The target is small ribosomal subunit protein bS6: MNQYDLNLILNPNISAEQVQTEKDYIENAVRNAGAEISNLDDLGNRRLAYQVGKDREGYYLMYTIKASGNPETAIASSLRLRDNVRRVLVVKDRPEWKTKKA

The starting binder is an 86-residue helical minibinder: SLFEKFENLKYYVKALYIVFLLNAEEYKEDLNDMLDFMGVKKSIRKEIKDKMDSYFFKIAKNEDMDEVDRLLNELSLWVFEAILNQ

Folding the sequences together gives this model.
Amino acid sequence: MNQYDLNLILNPNISAEQVQTEKDYIENAVRNAGAEISNLDDLGNRRLAYQVGKDREGYYLMYTIKASGNPETAIASSLRLRDNVRRVLVVKDRPEWKTKKA
Amino acid sequence: SLFEKFENLKYYVKALYIVFLLNAEEYKEDLNDMLDFMGVKKSIRKEIKDKMDSYFFKIAKNEDMDEVDRLLNELSLWVFEAILNQ
């Protein structure tokens, strides 16, 4: 089993109900890719250091997922269909150089 | 293997892009830490940092997520080749 961080930046202007709709979609997409969610950090609206598209804010969700293969392409292709999803970035958990700082 | 090292670098570049979006000061520190971890010679670090910044600014403005992915991979390949040739 490999562990990945699924980083999502959503439209900052959607309601809490719309955020929950996106969470439901994300979690289904993860399961359909053959992966499972082990954790979610819901970081909420955050000011961006630089723009993402036309926005200077984004709603951040950081999922930890586990999969036996590499689920990146399947998850990313599904989530990009959502109008409220601005970025989908799948990385391996704990880049080695950051663990040295911890 | 070289394939595994390149795959890891692609993940490192995406992790740095995430930090670039969130916190400019943390991004600068993390980029130095990545370069230290990978044993990158100081003589090529400015070139790598300039390339990273240039690409991340271009990527940040982009509304096409397929193009964002293409640019991230292109940057990753360029950085990988720069490190191999040091």
């Amino acid at each position: 089993m490999n562990q990945y961080d699924l980083n999502l930046i959503l439209n900052p202007n959607i309601s809490a109900e719309q955020v929950q709709t996106e969470k439901d979609y994300i979690e289904n997409a993860v399961r359909n890719a053959g992966a499972e969610i082990s954790n979610l950090d819901d970081l909420g609206n955050r000011r961006l250091a630089y723009q993402v598209g036309k926005d200077r804010e984004g709603y951040y969700l950081m999922y930890t997922i586990k999969a036996s293969g590499n689920p990146e392409t399947a998850i990313a292709s599904s989530l990009r269909l959502r109008d409220n999803v601005r970025r989908v970035l799948v990385v391996k958990d704990r880049p080695e150089w950051k663990t040295k700082k911890a | 293997s070289l394939f595994e090292k390149f795959e890891n670098l692609k993940y490192y570049v995406k992790a740095l892009y995430i930090v670039f979006l969130l916190n400019a000061e943390e991004y600068k520190e993390d980029l130095n830490d990545m370069l230290d971890f990978m044993g990158v010679k100081k003589s090529i670090r400015k070139e790598i940092k300039d390339k990273m910044d240039s690409y991340f600014f271009k990527i940040a403005k982009n509304e096409d997520m397929d193009e964002v992915d293409r640019l991230l991979n292109e940057l990753s390949l360029w950085v990988f080749e720069a490190i191999l040739n040091q």

The binder's first helix lies across target strands bearing Asn7, Leu89 and Val91. Its second helix meets the target helix containing Trp97 and Lys98, while its third and fourth reach the target's Tyr50 loop, Arg80 and Arg87. Nothing here is measured; every structure and outcome is a computed prediction. Each design is compared with the working design, the best one so far.

## Design 1: E63Q

Binder Glu63 sits in a loop against target Lys54. Suppose someone swaps in E63Q. Is that an upgrade for binding? No, the prediction is more of a wash. Gln63 only grazes Lys54, suggesting that this contact matters little. Glu63 stays.

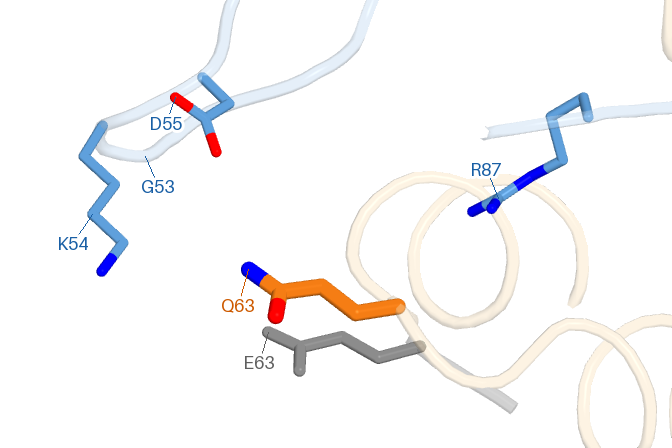
E63Q near target Lys54, with the old side chain gray, the new one orange and target residues blue. These views use one predicted model apiece and draw its polar contacts as dashes; the text follows the consensus of the predictions, so the two can differ.

## Design 2: I18Q

Ile18, in the binder's first helix, rests against target Asn7, Leu89 and Val91. After I18Q, does the binder hold on more or less avidly? Less avidly, the model suggests. Gln18 cannot be placed reliably, so its contacts are unknown, though a polar amide probably suits this largely greasy patch poorly. Ile18 stays.

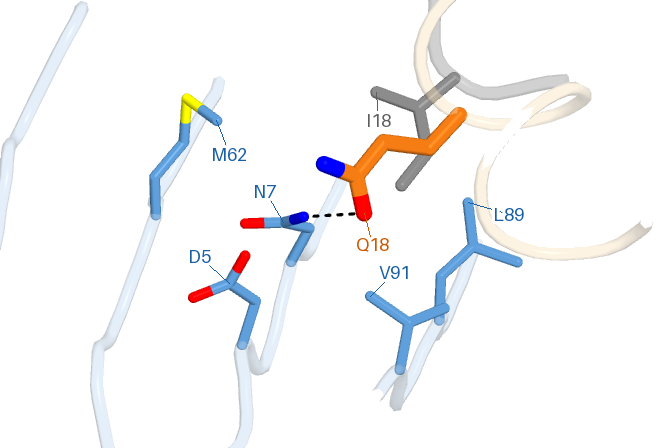
I18Q with target Asn7, Leu89 and Val91.

## Design 3: L21I

Leu21, in the same binder helix, touches target Val52 and shares a backbone hydrogen bond with target Ala49. If we introduce L21I, does predicted binding go down? No, it goes up. Ile21 keeps both contacts and adds a backbone bond to target Tyr50. Branching closer to the backbone may fit this loop better. L21I enters the working design.

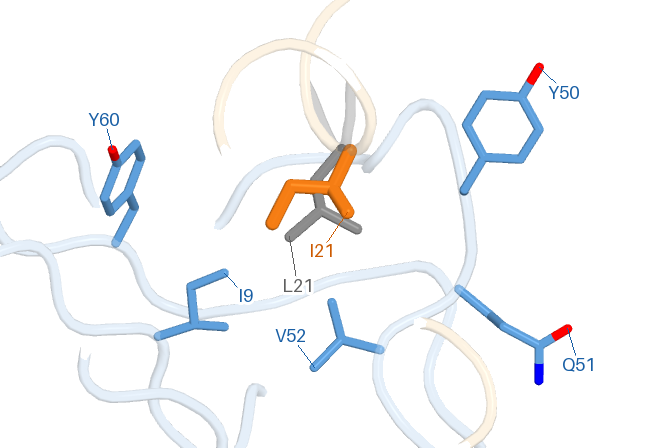
L21I with target Ile9, Tyr50 and Val52.

## Design 4: K14N

From the binder's first helix, Lys14 forms a salt bridge with target Glu72, touches Leu89 and hydrogen-bonds to the Val90 backbone. Would K14N be an upgrade? No, a large predicted downgrade. Asn14 retains only the Val90 bond, and contacts with the target's Tyr50 loop thin out. The short, neutral amide probably lacks the reach and charge this spot needs. Lys14 stays.

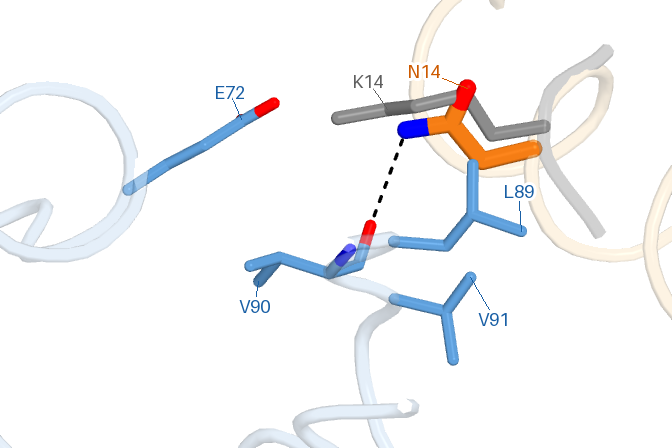
K14N with target Glu72, Leu89 and Val90.

## Design 5: E63Q

With Ile21 in place, binder Glu63 both touches target Lys54 and forms a salt bridge with it. After E63Q in this setting, is binding more or less avid? Apparently neither; predicted binding looks unchanged. Gln63 still touches Lys54 without the charge pairing, which may be worth little in a loop open to water. The change is not kept.

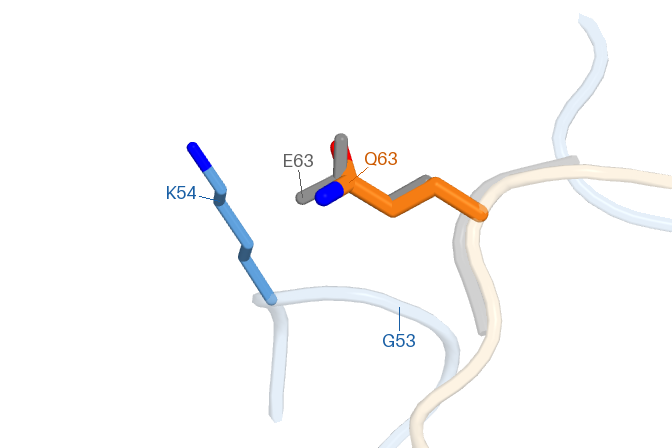
E63Q with target Gly53 and Lys54.

## Design 6: D30F

Asp30, in the binder's second helix, lies against target Trp97 and pairs with Lys98. If we introduce D30F, does binding go down? Yes, it is predicted to drop. Phe30 still meets Trp97 but cannot form the salt bridge, and the ring apparently fails to make up for it. Asp30 stays.

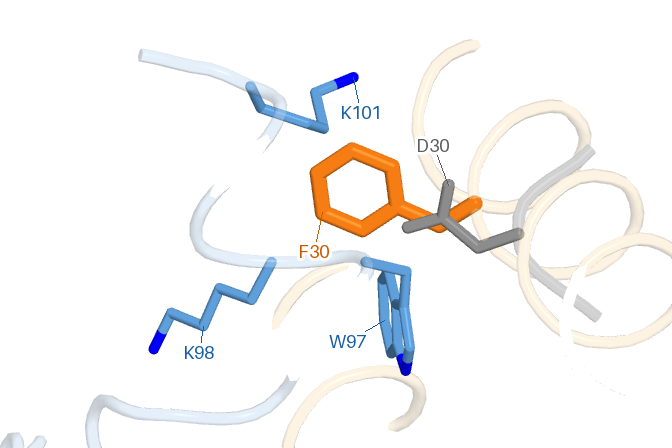
D30F with target Trp97, Lys98 and Lys101.

## Design 7: A60L

Ala60, in the binder's third helix, touches target Gln51 while its backbone bonds to target Gly53 and Arg87. Suppose we swap in A60L. Is that an upgrade? No, a downgrade in the model. Leu60 keeps those bonds but leans on target Tyr50 instead of Gln51, and binder Lys14 and Ile21 lose their bonds to target Val90 and Tyr50. The extra bulk may shift how the binder sits. The change is dropped.

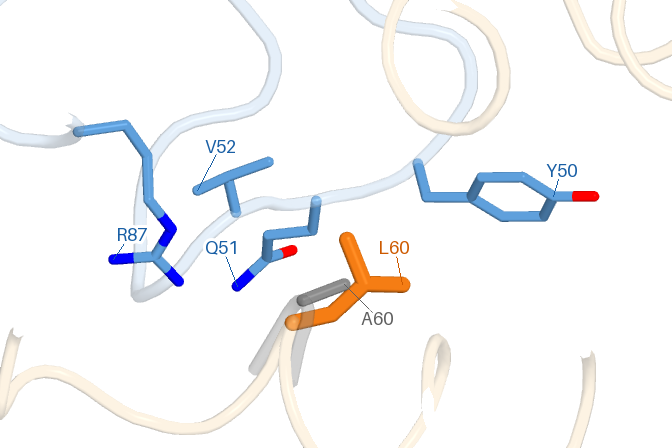
A60L with target Tyr50, Gln51 and Arg87.

## Design 8: F57Y

Binder Phe57, also in the third helix, rests against target Tyr50. After F57Y, does the binder bind more or less avidly? Apparently neither, by the prediction. Tyr57 keeps the contact and adds a hydrogen bond to Tyr50, which may merely replace one with water. Phe57 stays.

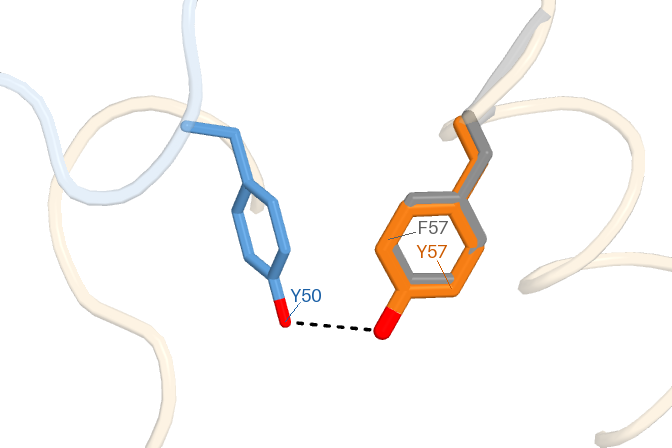
F57Y beside target Tyr50.

## Design 9: M65L

Met65, in the binder's fourth helix, nestles among target Arg80, Val85, Arg86 and Arg87. If we introduce M65L, does predicted binding go down? No, it holds steady. Leu65 reaches only Arg80 and Arg87, so a medium-sized nonpolar side chain against these seems sufficient. Met65 stays.

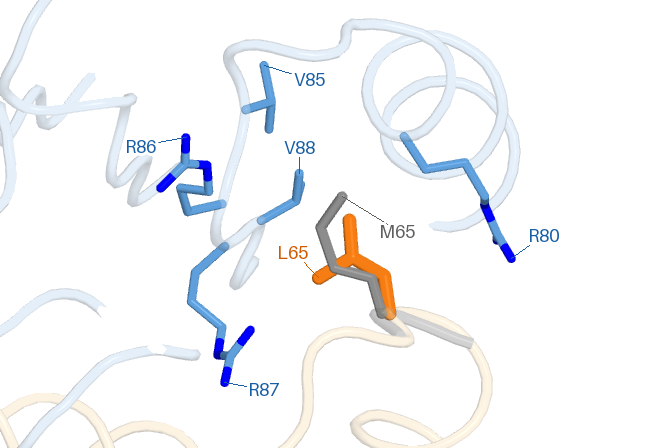
M65L with target Arg80, Val85, Arg86 and Arg87.

## Design 10: V68E

Binder Val68, further along the fourth helix, touches target Arg87. Would swapping in V68E be an upgrade? No, the computed result is a steep downgrade. Glu68 forms a salt bridge with Arg87, but the binder loses interactions with target Tyr50, Gln51 and Lys54. The new pair may disturb an arginine that several binder groups already hold, or fail to repay the cost of stripping water from the charge. Val68 stays.

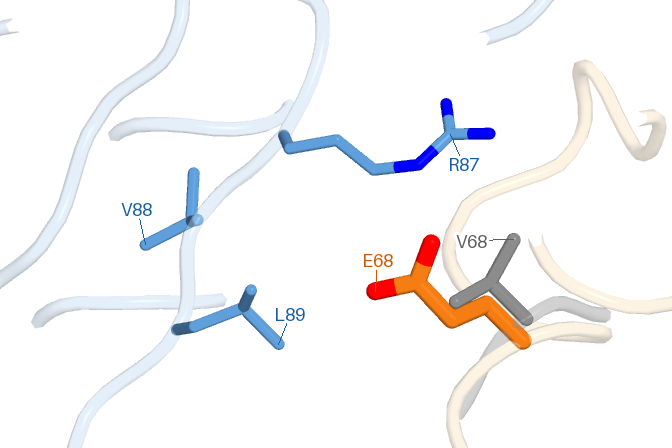
V68E with target Arg87, Val88 and Leu89.

## Design 11: A60S

Binder Ala60 offers target Gln51 a methyl group, alongside its backbone bonds to target Gly53 and Arg87. After A60S, is binding more or less avid? More avid, the prediction says. Ser60 keeps those bonds and adds a hydrogen bond to the Gln51 backbone. Meanwhile, binder Ile21 gains contact with target Ile9 and loses its bond to Tyr50. Serine probably supplies a polar partner while remaining small enough to fit. A60S joins L21I in the working design.

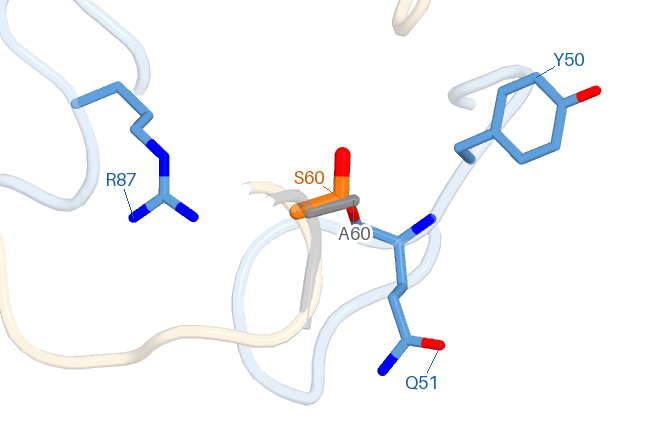
A60S with target Tyr50, Gln51 and Arg87.

## Design 12: N23F

Asn23, in the loop after the binder's first helix, just brushes target Ala49. If we introduce N23F, does binding go down? Yes, it drops sharply in the model. Phe23 reaches target Leu48, but binder Tyr11, Lys14 and Tyr17 lose their hydrogen bonds to target Asn70, Val90 and Arg87. Making room for the ring probably displaces the first helix. Asn23 stays.

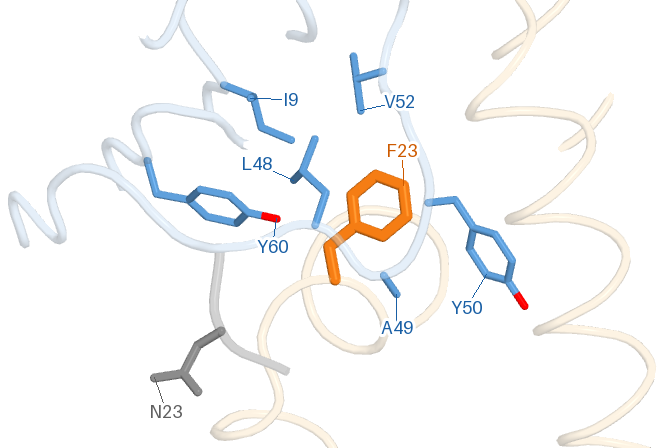
N23F near target Leu48 and Ala49, with the old binder laid onto the new pose.

## Design 13: F20W

Phe20, in the binder's first helix, lies against target Tyr50. Suppose someone swaps in F20W. Is that an upgrade? No, a predicted downgrade. Trp20 meets the same tyrosine, so the contacts do not explain the result; the larger ring may simply fit less well. Phe20 stays.

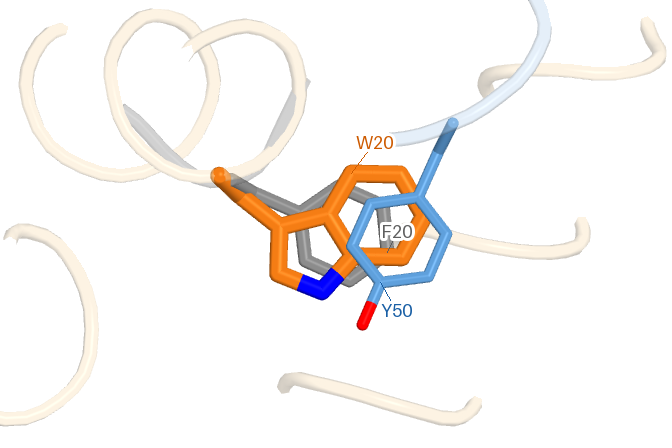
F20W beside target Tyr50.

## Design 14: M65W

Binder Met65 lays its flexible chain against target Arg80, Val85, Arg86 and Arg87. After M65W, does the binder bind more or less avidly? Less avidly, it seems from the model. Trp65 also reaches target Val88, but binder Asp66 loses its salt bridge with target Arg80, and binder Glu63 loses close contact with target Lys54. The rigid, bulky ring may push its neighbors out of position. Met65 stays.

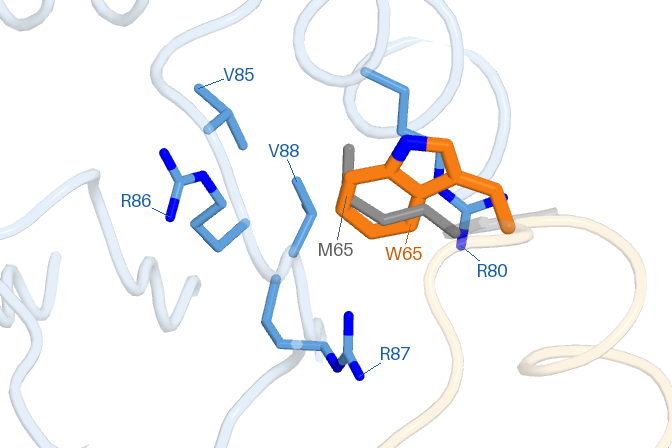
M65W with target Arg80, Arg87 and Val88.

## Design 15: N8R

Asn8, early in the binder's first helix, has no lasting contact with the target. If we introduce N8R, does predicted binding go down? No, it goes up. Arg8 hydrogen-bonds to the backbone of target Lys92 and Arg94 and forms a salt bridge with Glu96. Binder Tyr11 and Ala15 also gain contacts, though binder Leu16 leaves target Trp97. Arginine's length and charge probably let it span a gap that asparagine cannot. N8R is carried forward.

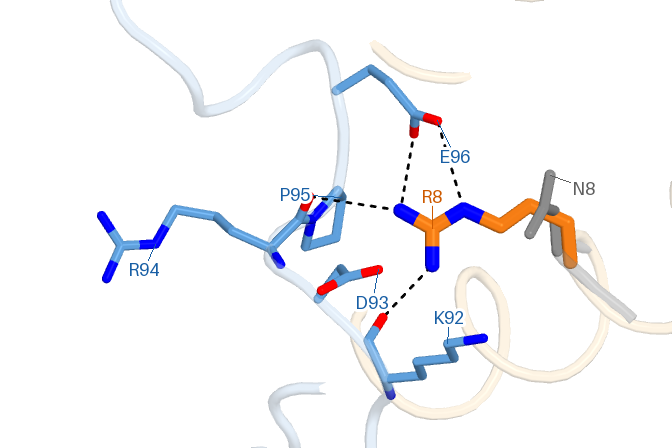
N8R with target Lys92, Arg94 and Glu96.

## Design 16: R8L

Binder Arg8 now holds target Glu96 and the backbone of Lys92 and Arg94. Would R8L be an upgrade? No, a computed downgrade. Leu8 finds no stable partner on the target, which supports the idea that this position needs both reach and polar groups. Arg8 stays.

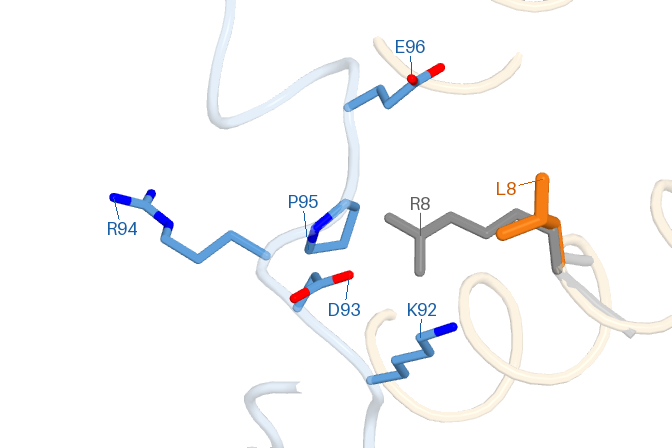
R8L with target Lys92, Arg94 and Glu96.

## Design 17: Y17W

Tyr17, in the binder's first helix, hydrogen-bonds to target Arg87 and rests on Leu89. After Y17W, is binding more or less avid? Far less avid, according to the prediction. Trp17 touches both residues but loses the hydrogen bond, and binder Tyr11 and Ser60 lose their bonds to target Asn70 and Gln51. Tyrosine's hydroxyl and slimmer ring probably both matter. Tyr17 stays.

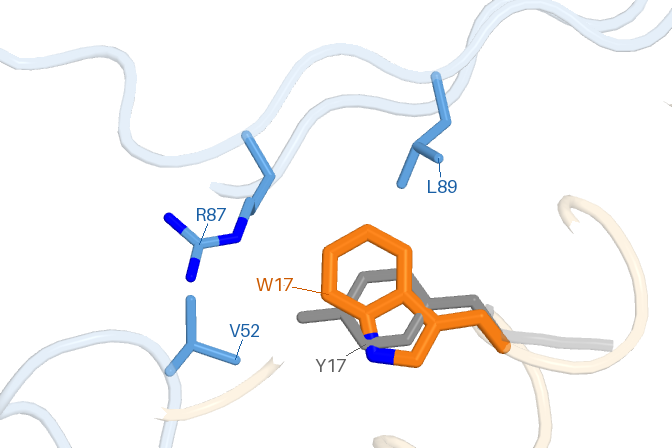
Y17W with target Val52, Arg87 and Leu89.

## Design 18: F20Y

Binder Phe20 sets its ring against target Tyr50. If we introduce F20Y, does binding go down? No, it is expected to hold steady. Tyr20 keeps the contact, although binder Phe57 loses its own with Tyr50. A six-membered ring seems to serve with or without a hydroxyl. Phe20 stays.

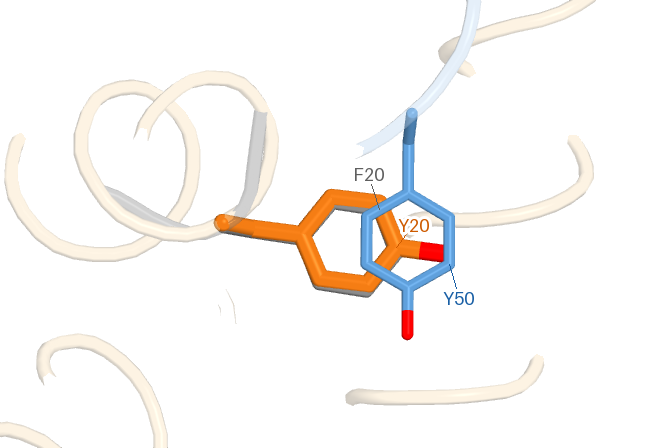
F20Y beside target Tyr50.

## What this target wants

The best design overall combines L21I, A60S and N8R. It is predicted to bind far better than the start, and its interface is modelled with confidence.

Its sequence is: SLFEKFERLKYYVKALYIVFILNAEEYKEDLNDMLDFMGVKKSIRKEIKDKMDSYFFKISKNEDMDEVDRLLNELSLWVFEAILNQ

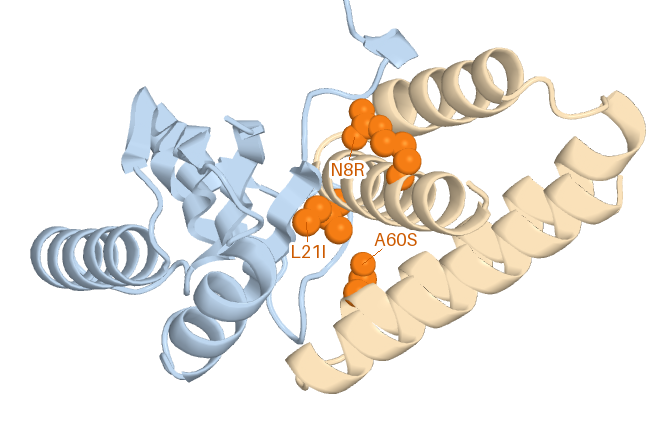
The final complex, with the target pale blue, the binder pale orange and the side chains that differ from the start shown as orange spheres.

The predictions favor a first helix that combines long, positive side chains with a snug nonpolar face. Binder Arg8 reaches target Glu96 and the nearby backbone, and binder Lys14 pairs with target Glu72. Binder Tyr17 offers a hydroxyl to target Arg87, while binder Ile18 and Ile21 cover the surface around target Leu89 and Val52.

At the target's Tyr50 loop, they favor phenylalanine or tyrosine at binder positions 20 and 57, and a small hydrogen-bonding serine at 60. Near target Arg87, methionine or leucine suits binder position 65, and valine is preferred to glutamate at 68. Aspartate at binder position 30 complements target Lys98, while binder position 63 accepts glutamate or glutamine.

On the binder, the predictions argue against tryptophan at 17, 20 or 65, phenylalanine at 23 or 30, leucine at 8 or 60, asparagine at 14 and glutamine at 18. A new contact, even a salt bridge, has to be weighed against what the rest of the interface gives up to make it.